# Fitting an antibody Fv to an RHS repeat protein

The target, an RHS repeat domain-containing protein from Gammaproteobacteria (possibly a single domain of it): NSGNTIHYVLDNAGNRLKEDTLDAGGTLRRTLARTFNTLGQLTALKDAGNHATGFAYDANGNPQTVTDALQRVTSQQYDPLNRLTEQRGVQGERSYPYDALRNRTQLNDNPASG

The starting antibody Fv: VH: QVQLQESGPGLVAPSQSLSITCTVSGFSLTDYEVNWVRQPPGKGLEWLGMIDSGGSTAYNSALKSRLSISKDNSKSQVFLKMNSLHTDDTARYYCARQDVDYFDYWGQGTTLTVSS VL: DIVLTQSPASLSASVGETVTITCRASGNVFGKLAWYQQKQGKSPQLLVYSASVLADGVPSRFSGSGSGTQYSLKINSLQPEDFGSYYCQHYFGNPYTFGGGTKLEIK

Modelled complex:
Amino acid sequence: NSGNTIHYVLDNAGNRLKEDTLDAGGTLRRTLARTFNTLGQLTALKDAGNHATGFAYDANGNPQTVTDALQRVTSQQYDPLNRLTEQRGVQGERSYPYDALRNRTQLNDNPASG
Amino acid sequence: QVQLQESGPGLVAPSQSLSITCTVSGFSLTDYEVNWVRQPPGKGLEWLGMIDSGGSTAYNSALKSRLSISKDNSKSQVFLKMNSLHTDDTARYYCARQDVDYFDYWGQGTTLTVSS
Amino acid sequence: DIVLTQSPASLSASVGETVTITCRASGNVFGKLAWYQQKQGKSPQLLVYSASVLADGVPSRFSGSGSGTQYSLKINSLQPEDFGSYYCQHYFGNPYTFGGGTKLEIK
């Protein structure tokens, strides 16, 4: 085989627990390792360079937090219609308000220079 | 067959430097990460650091000012250097292979005694 | 840094008993947690990875469980070869850390 190959390790539900990409000479070029919860949702992703990301979910299955390898957490909040209303992380907080007018147009939040 | 074997000086005086070599066989250092772990006599395991397949390193936070890990892919060797030794560094030193996650193969370890 | 607190530090048990060892993490390790067994005078050996997956060749009387910050290793029907030390270790991100260990001794 002159091209790259990909080898997968699967769990009993068919989730891809590990993914190895090998070049034509058999050298490992990329590897990913995944962890899933009992609902089949991805809870962690890690590569060979130790770039790890953790994911948690609310009771409705929305992504609630994303945690990096340094334990820095980005959190998300949702309204009862499962729409993202707030994202909070190391770099600050973003809010996404919803109403009939705002859902049809993006807000222009450039009110003042300075 | 995957094997890792540590070799080092055995006995070193305080304030000196340590150099331990991990020689591997049965796999390529371009495909796997290697970790260093030590165990003082009668005590638990302490992670020291690692070198990944691309040559990037990470270290135990409390020890990183004194540690250096490097490798020679063509010689299948990984090196641990530790400076400014003191008697608390007396331990058995292990290298272990990592396939992204857990440590699947360990060497037998080599004992370092730091004593006058 | 994530601190792993193992409990108990030592444990005496008889052959045939069931024991549980716990590992509490100071931050979420998202199931990236392994258990190692170390018999006296030997190198550690992998028992469990990803919190609950048995390594090849590990008897089914061992089981791992847990998520988030709380993990445990259970050994059903202890056998003579199970006595030794057990360590949890996280590998979610750097630095990796080990728990303080649990010494399991025959009563």
């Amino acid at each position: 085989n002159s091209g790259n190959t990909i080898h997968y390790v699967l769990d009993n539900a068919g989730n891809r627990l590990k993914e190895d990409t090998l070049d034509a000479g058999g050298t490992l070029r990329r590897t990913l390792a995944r962890t899933f919860n009992t609902l089949g949702q991805l809870t962690a992703l890690k590569d060979a360079g130790n770039h790890a990301t953790g994911f948690a979910y609310d009771a409705n299955g929305n992504p609630q937090t994303v945690t990096d390898a340094l334990q820095r957490v980005t959190s998300q909040q949702y309204d009862p219609l499962n729409r993202l209303t707030e994202q909070r992380g190391v770099q600050g907080e973003r809010s996404y308000p919803y109403d009939a007018l705002r859902n049809r147009t993006q807000l222009n939040d450039n009110p003042a220079s300075g | 067959q995957v094997q890792l074997q540590e070799s080092g000086p055995g006995l070193v005086a305080p304030s000196q430097s340590l150099s331990i070599t991990c020689t591997v066989s049965g796999f390529s250092l371009t495909d796997y990460e290697v970790n260093w772990v030590r165990q003082p006599p009668g005590k638990g395991l302490e992670w020291l650091g690692m070198i990944d397949s691309g040559g990037s390193t990470a270290y135990n936070s409390a020890l990183k000012s004194r540690l250096s890990i490097s490798k020679d892919n063509s010689k299948s060797q990984v090196f641990l250097k530790m400076n400014s030794l003191h008697t608390d560094d007396t331990a058995r030193y292990y290298c272990a292979r990592q396939d992204v996650d857990y440590f699947d193969y360990w060497g037998q370890g080599t004992t370092l005694t730091v004593s006058s | 840094d994530i601190v792993l607190t193992q409990s108990p530090a030592s444990l005496s048990a008889s052959v045939g008993e069931t024991v549980t060892i716990t590992c509490r993490a100071s931050g979420n390790v998202f199931g990236k947690l392994a258990w190692y067994q170390q018999k006296q005078g030997k190198s550690p050996q992998l028992l469990v990875y990803s919190a609950s997956v048995l390594a090849d060749g590990v008897p089914s009387r061992f089981s791992g469980s847990g998520s988030g910050t709380q993990y445990s290793l259970k050994i059903n029907s202890l056998q003579p070869e199970d006595f030794g030390s057990y360590y949890c270790q996280h590998y979610f991100g750097n630095p990796y850390t080990f728990g303080g260990g649990t010494k399991l001794e025959i009563k």

The site lay mostly on strands, with loops contributing L28, N50 and A69. At the start, the heavy chain (HC) reached target K18, L28 and K46 to A48, while the light chain (LC) met K46, N50, A52 to F55 and Q71. Antibody residues are marked HC or LC and numbered sequentially along each chain. All structures were modelled and all binding effects computed from them, not measured.

## The CDR3 loops and target K46

The first mutant evaluated was HC D101S, predicted to bind far more loosely than the starting design. The aspartate, in CDR-H3, had only grazed target A33 and K46, which hardly explained so large a drop. The mutant could not be placed reliably and was set aside.

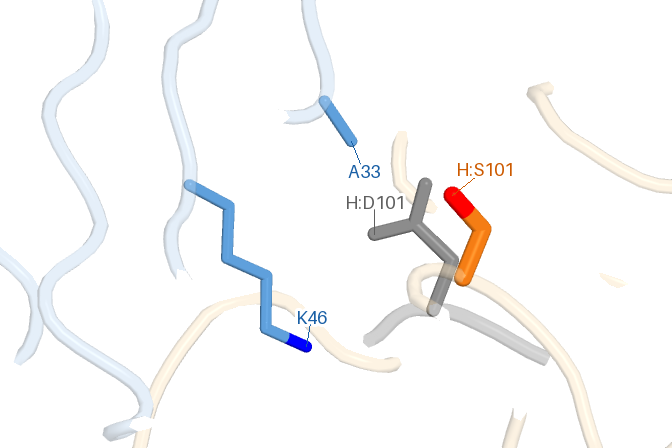
HC D101S overlaid on the earlier pose near target A33 and K46, with the old side chain gray, the new one orange and target residues blue. Dashes in these pictures mark polar contacts in a single prediction; the description keeps to bonds found in a majority of the models.

LC G27D with LC N94S was compared with the same design, and its predicted binding was far worse. The CDR-L1 glycine had brushed target Q71, while the CDR-L3 asparagine had hydrogen-bonded to target N50. Serine may have been too short for that bond, but no dependable pose emerged.

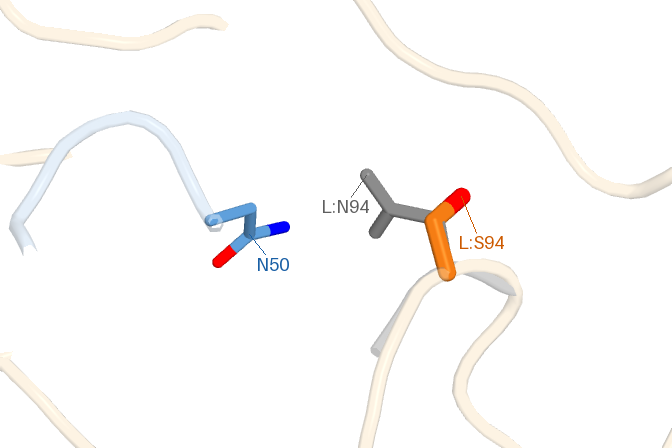
LC N94S overlaid on the earlier pose beside target N50.

Next came LC Y91A with LC N94D, which worsened modelled binding. LC Y91 had made a backbone hydrogen bond to target K46, and aspartate lacks the donor group of LC N94. Again the pose was uncertain, and the starting design stayed.

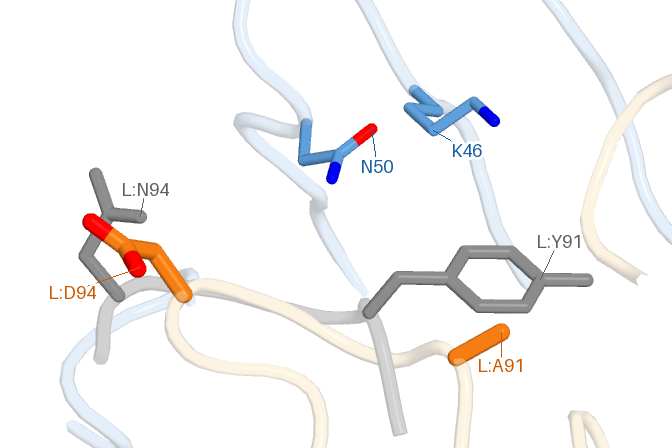
LC Y91A and LC N94D with target K46 and N50.

## The strand surface and its edges

For HC D31R, HC M50N, HC S53H and LC K32F together, the prediction was an improvement. In CDR-L1, the lysine had lain against target A44 and K46, a like charge. Phenylalanine spread across A33 to T35 and A44 to K46, suggesting that a flat, neutral ring suited these strands.

HC R31 kept the contact with target L28, HC H53 added another, and HC N50 made no lasting contact. HC D101 gained a salt bridge to target K18. No single mutation could be credited, and all four entered the best design so far.

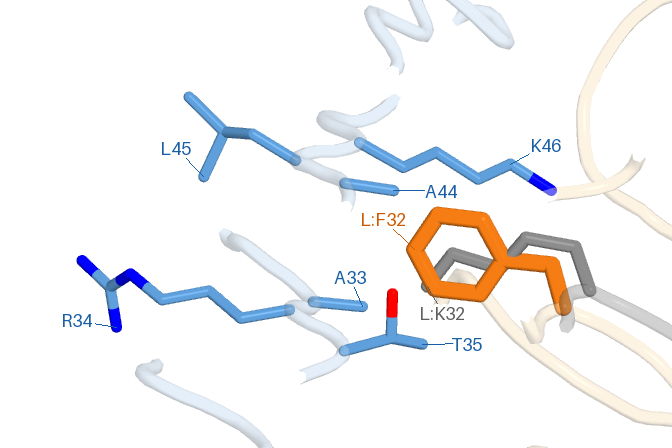
LC K32F against target A33 to T35 and A44 to K46.

As I read the prediction, HC N50R, LC N28G, LC F92L and LC Y96V were a loss for binding. LC F92 had covered target A52 to G54 and T67 to A69, whereas leucine made only glancing contacts. The hydrogen bonds from LC Y96 to K46 and from the LC N28 backbone to Q71 vanished, and HC R50 found no partner.

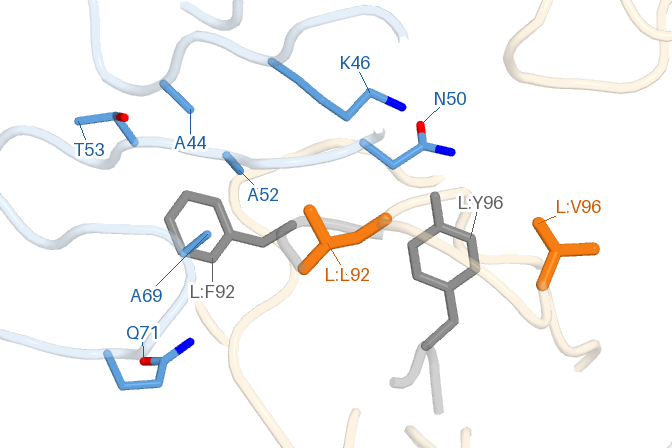
LC F92L and LC Y96V near target K46, N50, A52 and T53.

HC Y102A with LC Y49W gave a mutant expected to bind more tightly than the best design so far. The LC framework tyrosine had scarcely reached target V9, but the larger tryptophan rested on both V9 and K18. Alanine gave up the CDR-H3 tyrosine's hydrogen bond to K18, while HC V100 gained contact with K18 and L32. The extra packing may have outweighed the lost bond. Both mutations were kept.

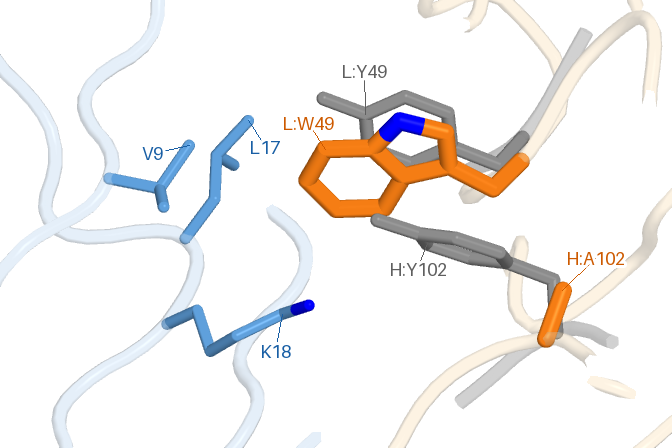
LC Y49W and HC Y102A near target V9, L17 and K18.

The mutant carrying HC H53R, LC N28T, LC F92H and LC N94H was judged far worse in predicted binding. LC H92 retained only target A52 from the phenylalanine's broad patch, and LC T28 lost the backbone bond to Q71. HC R53 moved from L28 to A48. A hydrogen bond from LC H94 to target N50 apparently could not compensate.

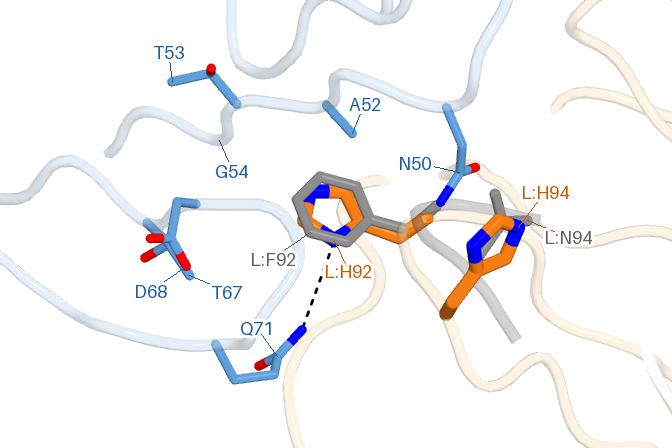
LC F92H and LC N94H near target N50, A52 to G54 and D68.

## The heavy chain at target L28 and K18

Consider HC R31L, which weakened predicted binding. In this comparison the CDR-H1 arginine formed a salt bridge with target D20 and lay against L22. Leucine touched T27 and L28 instead, probably lacking the reach and charge to do the same job.

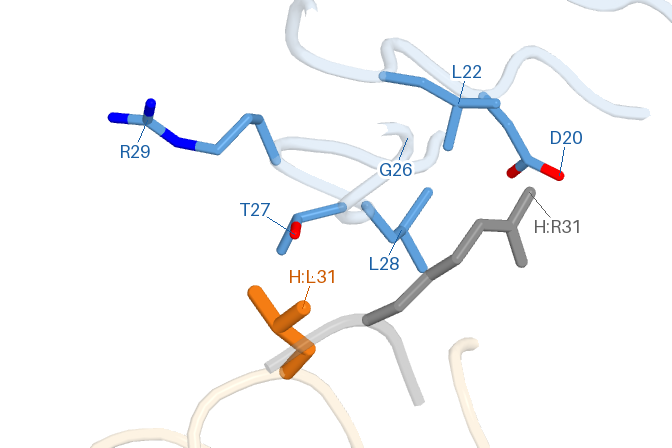
HC R31L among target D20, L22, T27 and L28.

The computed verdict on HC H53L was neutral. The CDR-H2 histidine had rested on target L28, which leucine only skimmed, so this contact seemed to contribute little. Histidine stayed.

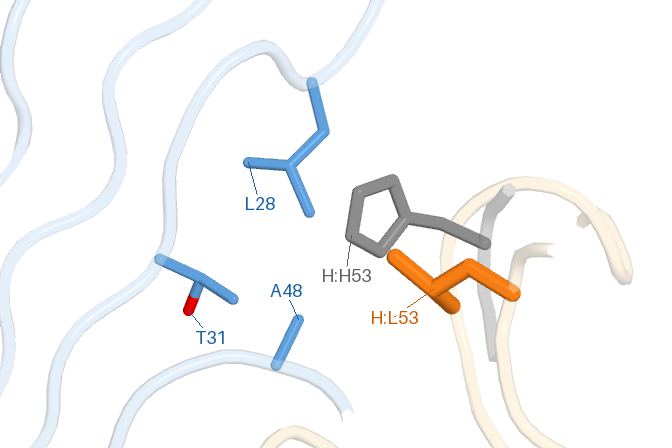
HC H53L near target L28, T31 and A48.

HC D101S then returned on the current background, and I read the prediction as a gain. Serine replaced the aspartate's salt bridge to target K18 with a hydrogen bond. HC D99 now packed against K18 and no longer sat near the like-charged D20. HC N50 gained a hydrogen bond to target N50, and LC N94 a backbone bond to A69.

With HC D99 available to pair with the lysine, a second acid may have been unnecessary. The same mutation had fared far worse in the starting design, so its value evidently depended on the surroundings. This mutant became the best design so far.

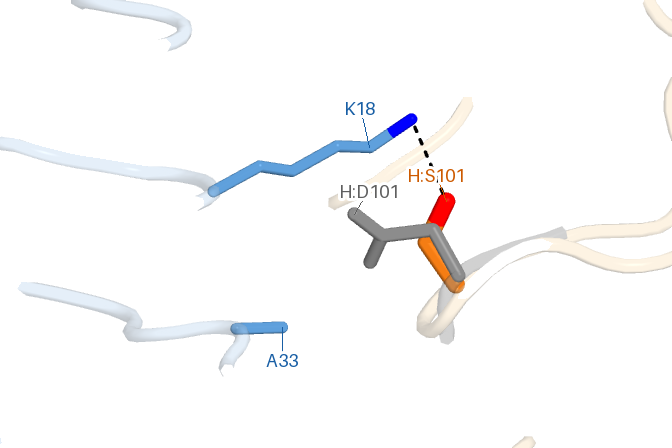
HC D101S with target K18 and A33.

## Around target N50

HC N50S, HC D52I, LC F92L and LC Y96S produced a looser predicted binder. The two serines lost hydrogen bonds to target N50, and LC S96 also lost one to K46. HC I52 barely met A48, where aspartate had contacted A48 and G49, and LC L92 kept only A52. Shorter polar groups and a lost ring plausibly left this region underfilled.

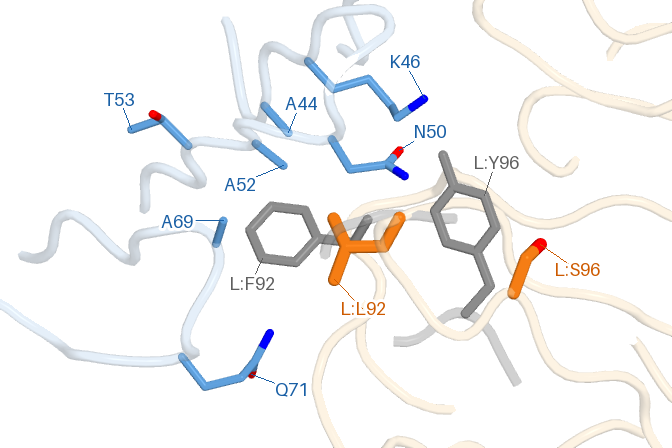
LC F92L and LC Y96S near target K46, N50, A52 and T53.

The mutant with HC N50A, LC N28D, LC F32V and LC Y96V was judged about equivalent in modelled binding. Yet LC V32 lost most of the ring's packing, and the other three positions lost their hydrogen bonds. New bonds, from HC E33 to target G49, HC Q98 to N50 and LC F30 to T43, may have compensated. The mutations were not adopted.

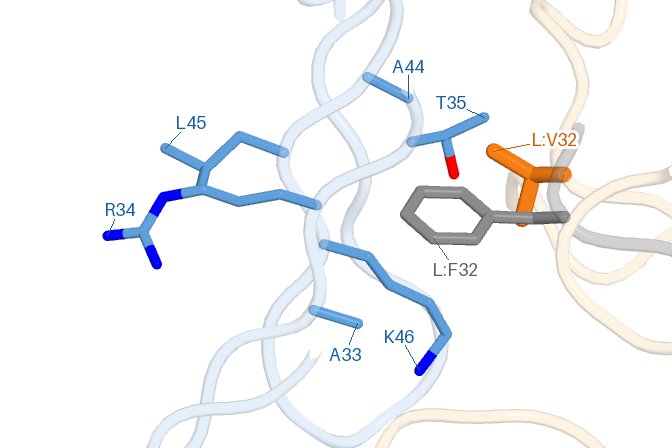
LC F32V against target A33 to T35 and A44 to K46.

## The V9 to K18 patch and CDR-L3

Now take HC R31D, HC H53S, HC D99T and LC W49Y, which lowered predicted binding. Three restored starting residues, reducing contact with target L22, L28, V9 and L17. The fourth, HC T99, removed the salt bridge to K18. Their individual costs could not be separated.

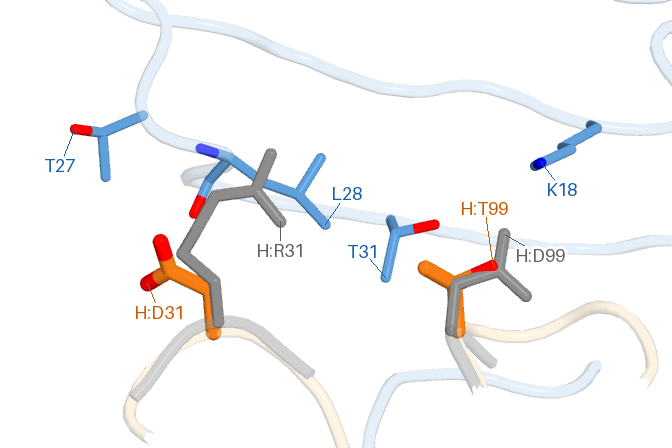
HC R31D and HC D99T near target K18, T27, L28 and T31, with the earlier binder overlaid on the new pose.

LC N94P amounted to a predicted setback. Proline still touched target N50, but the hydrogen bond to it and the backbone bond to A69 were gone. Proline has neither a polar side chain nor a backbone NH, which could explain both losses.

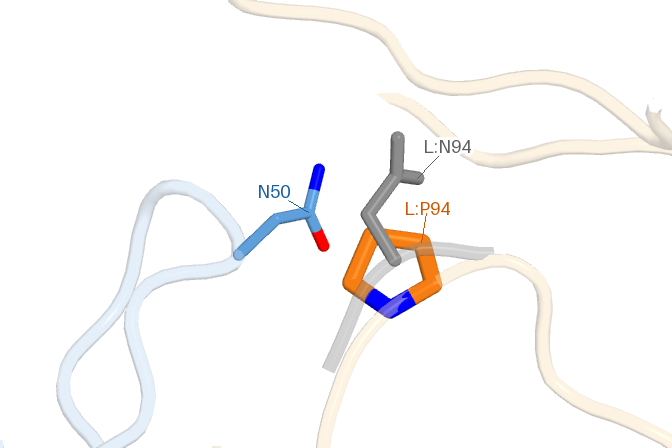
LC N94P beside target N50.

To my eye, the prediction for LC W49L was a large loss. Tryptophan had spanned target V9, L17 and K18, while leucine held none of them, and HC S101 lost its bond to K18. Hydrophobicity alone seemed insufficient without the ring's breadth.

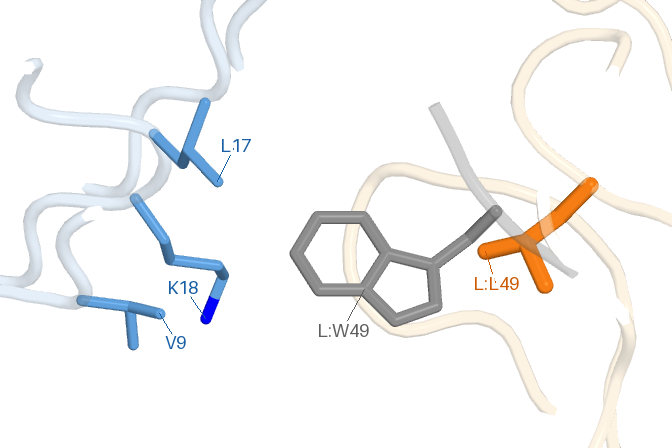
LC W49L facing target V9, L17 and K18.

## What this target wants

The best design overall carried HC D31R, M50N, S53H, D101S and Y102A with LC K32F and Y49W. It was predicted to bind far better than the start, through a confidently modelled interface.

Its sequence: VH: QVQLQESGPGLVAPSQSLSITCTVSGFSLTRYEVNWVRQPPGKGLEWLGNIDHGGSTAYNSALKSRLSISKDNSKSQVFLKMNSLHTDDTARYYCARQDVSAFDYWGQGTTLTVSS VL: DIVLTQSPASLSASVGETVTITCRASGNVFGFLAWYQQKQGKSPQLLVWSASVLADGVPSRFSGSGSGTQYSLKINSLQPEDFGSYYCQHYFGNPYTFGGGTKLEIK

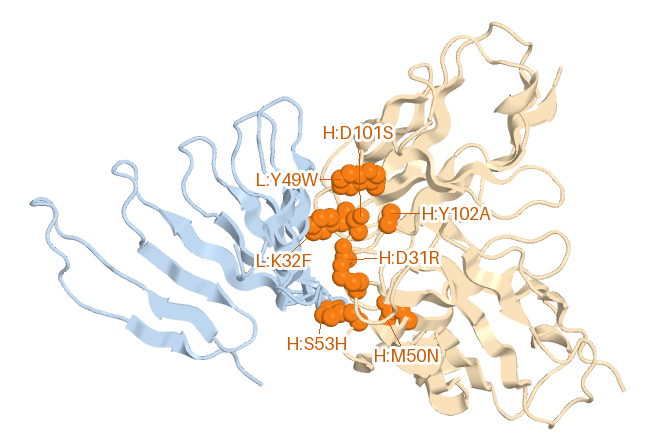
The final complex, with the target pale blue, the antibody pale orange and side chains that differ from the start as orange spheres.

The predictions favored broad aromatic rings on the strands, most clearly tryptophan at LC 49 over target V9, L17 and K18. Every mutant replacing LC F92 also lost ground, though always alongside other mutations. LC F32 and LC Y96 made extensive contacts around target K46, but one combination replaced both without clear cost.

At target K18, the models preferred HC D99 with a neutral serine at HC 101, though only once the surrounding mutations were present. Hydrophobic HC V100 anchored the middle of the site. Long, positive HC R31 suited the D20 and L22 edge, and LC N94 supplied hydrogen bonds to target N50 and A69. HC 53 accepted either histidine or leucine.

The predictions argued against leucine at LC 49 or HC 31, proline at LC 94, and assuming that a mutation keeps its effect when its neighbours change.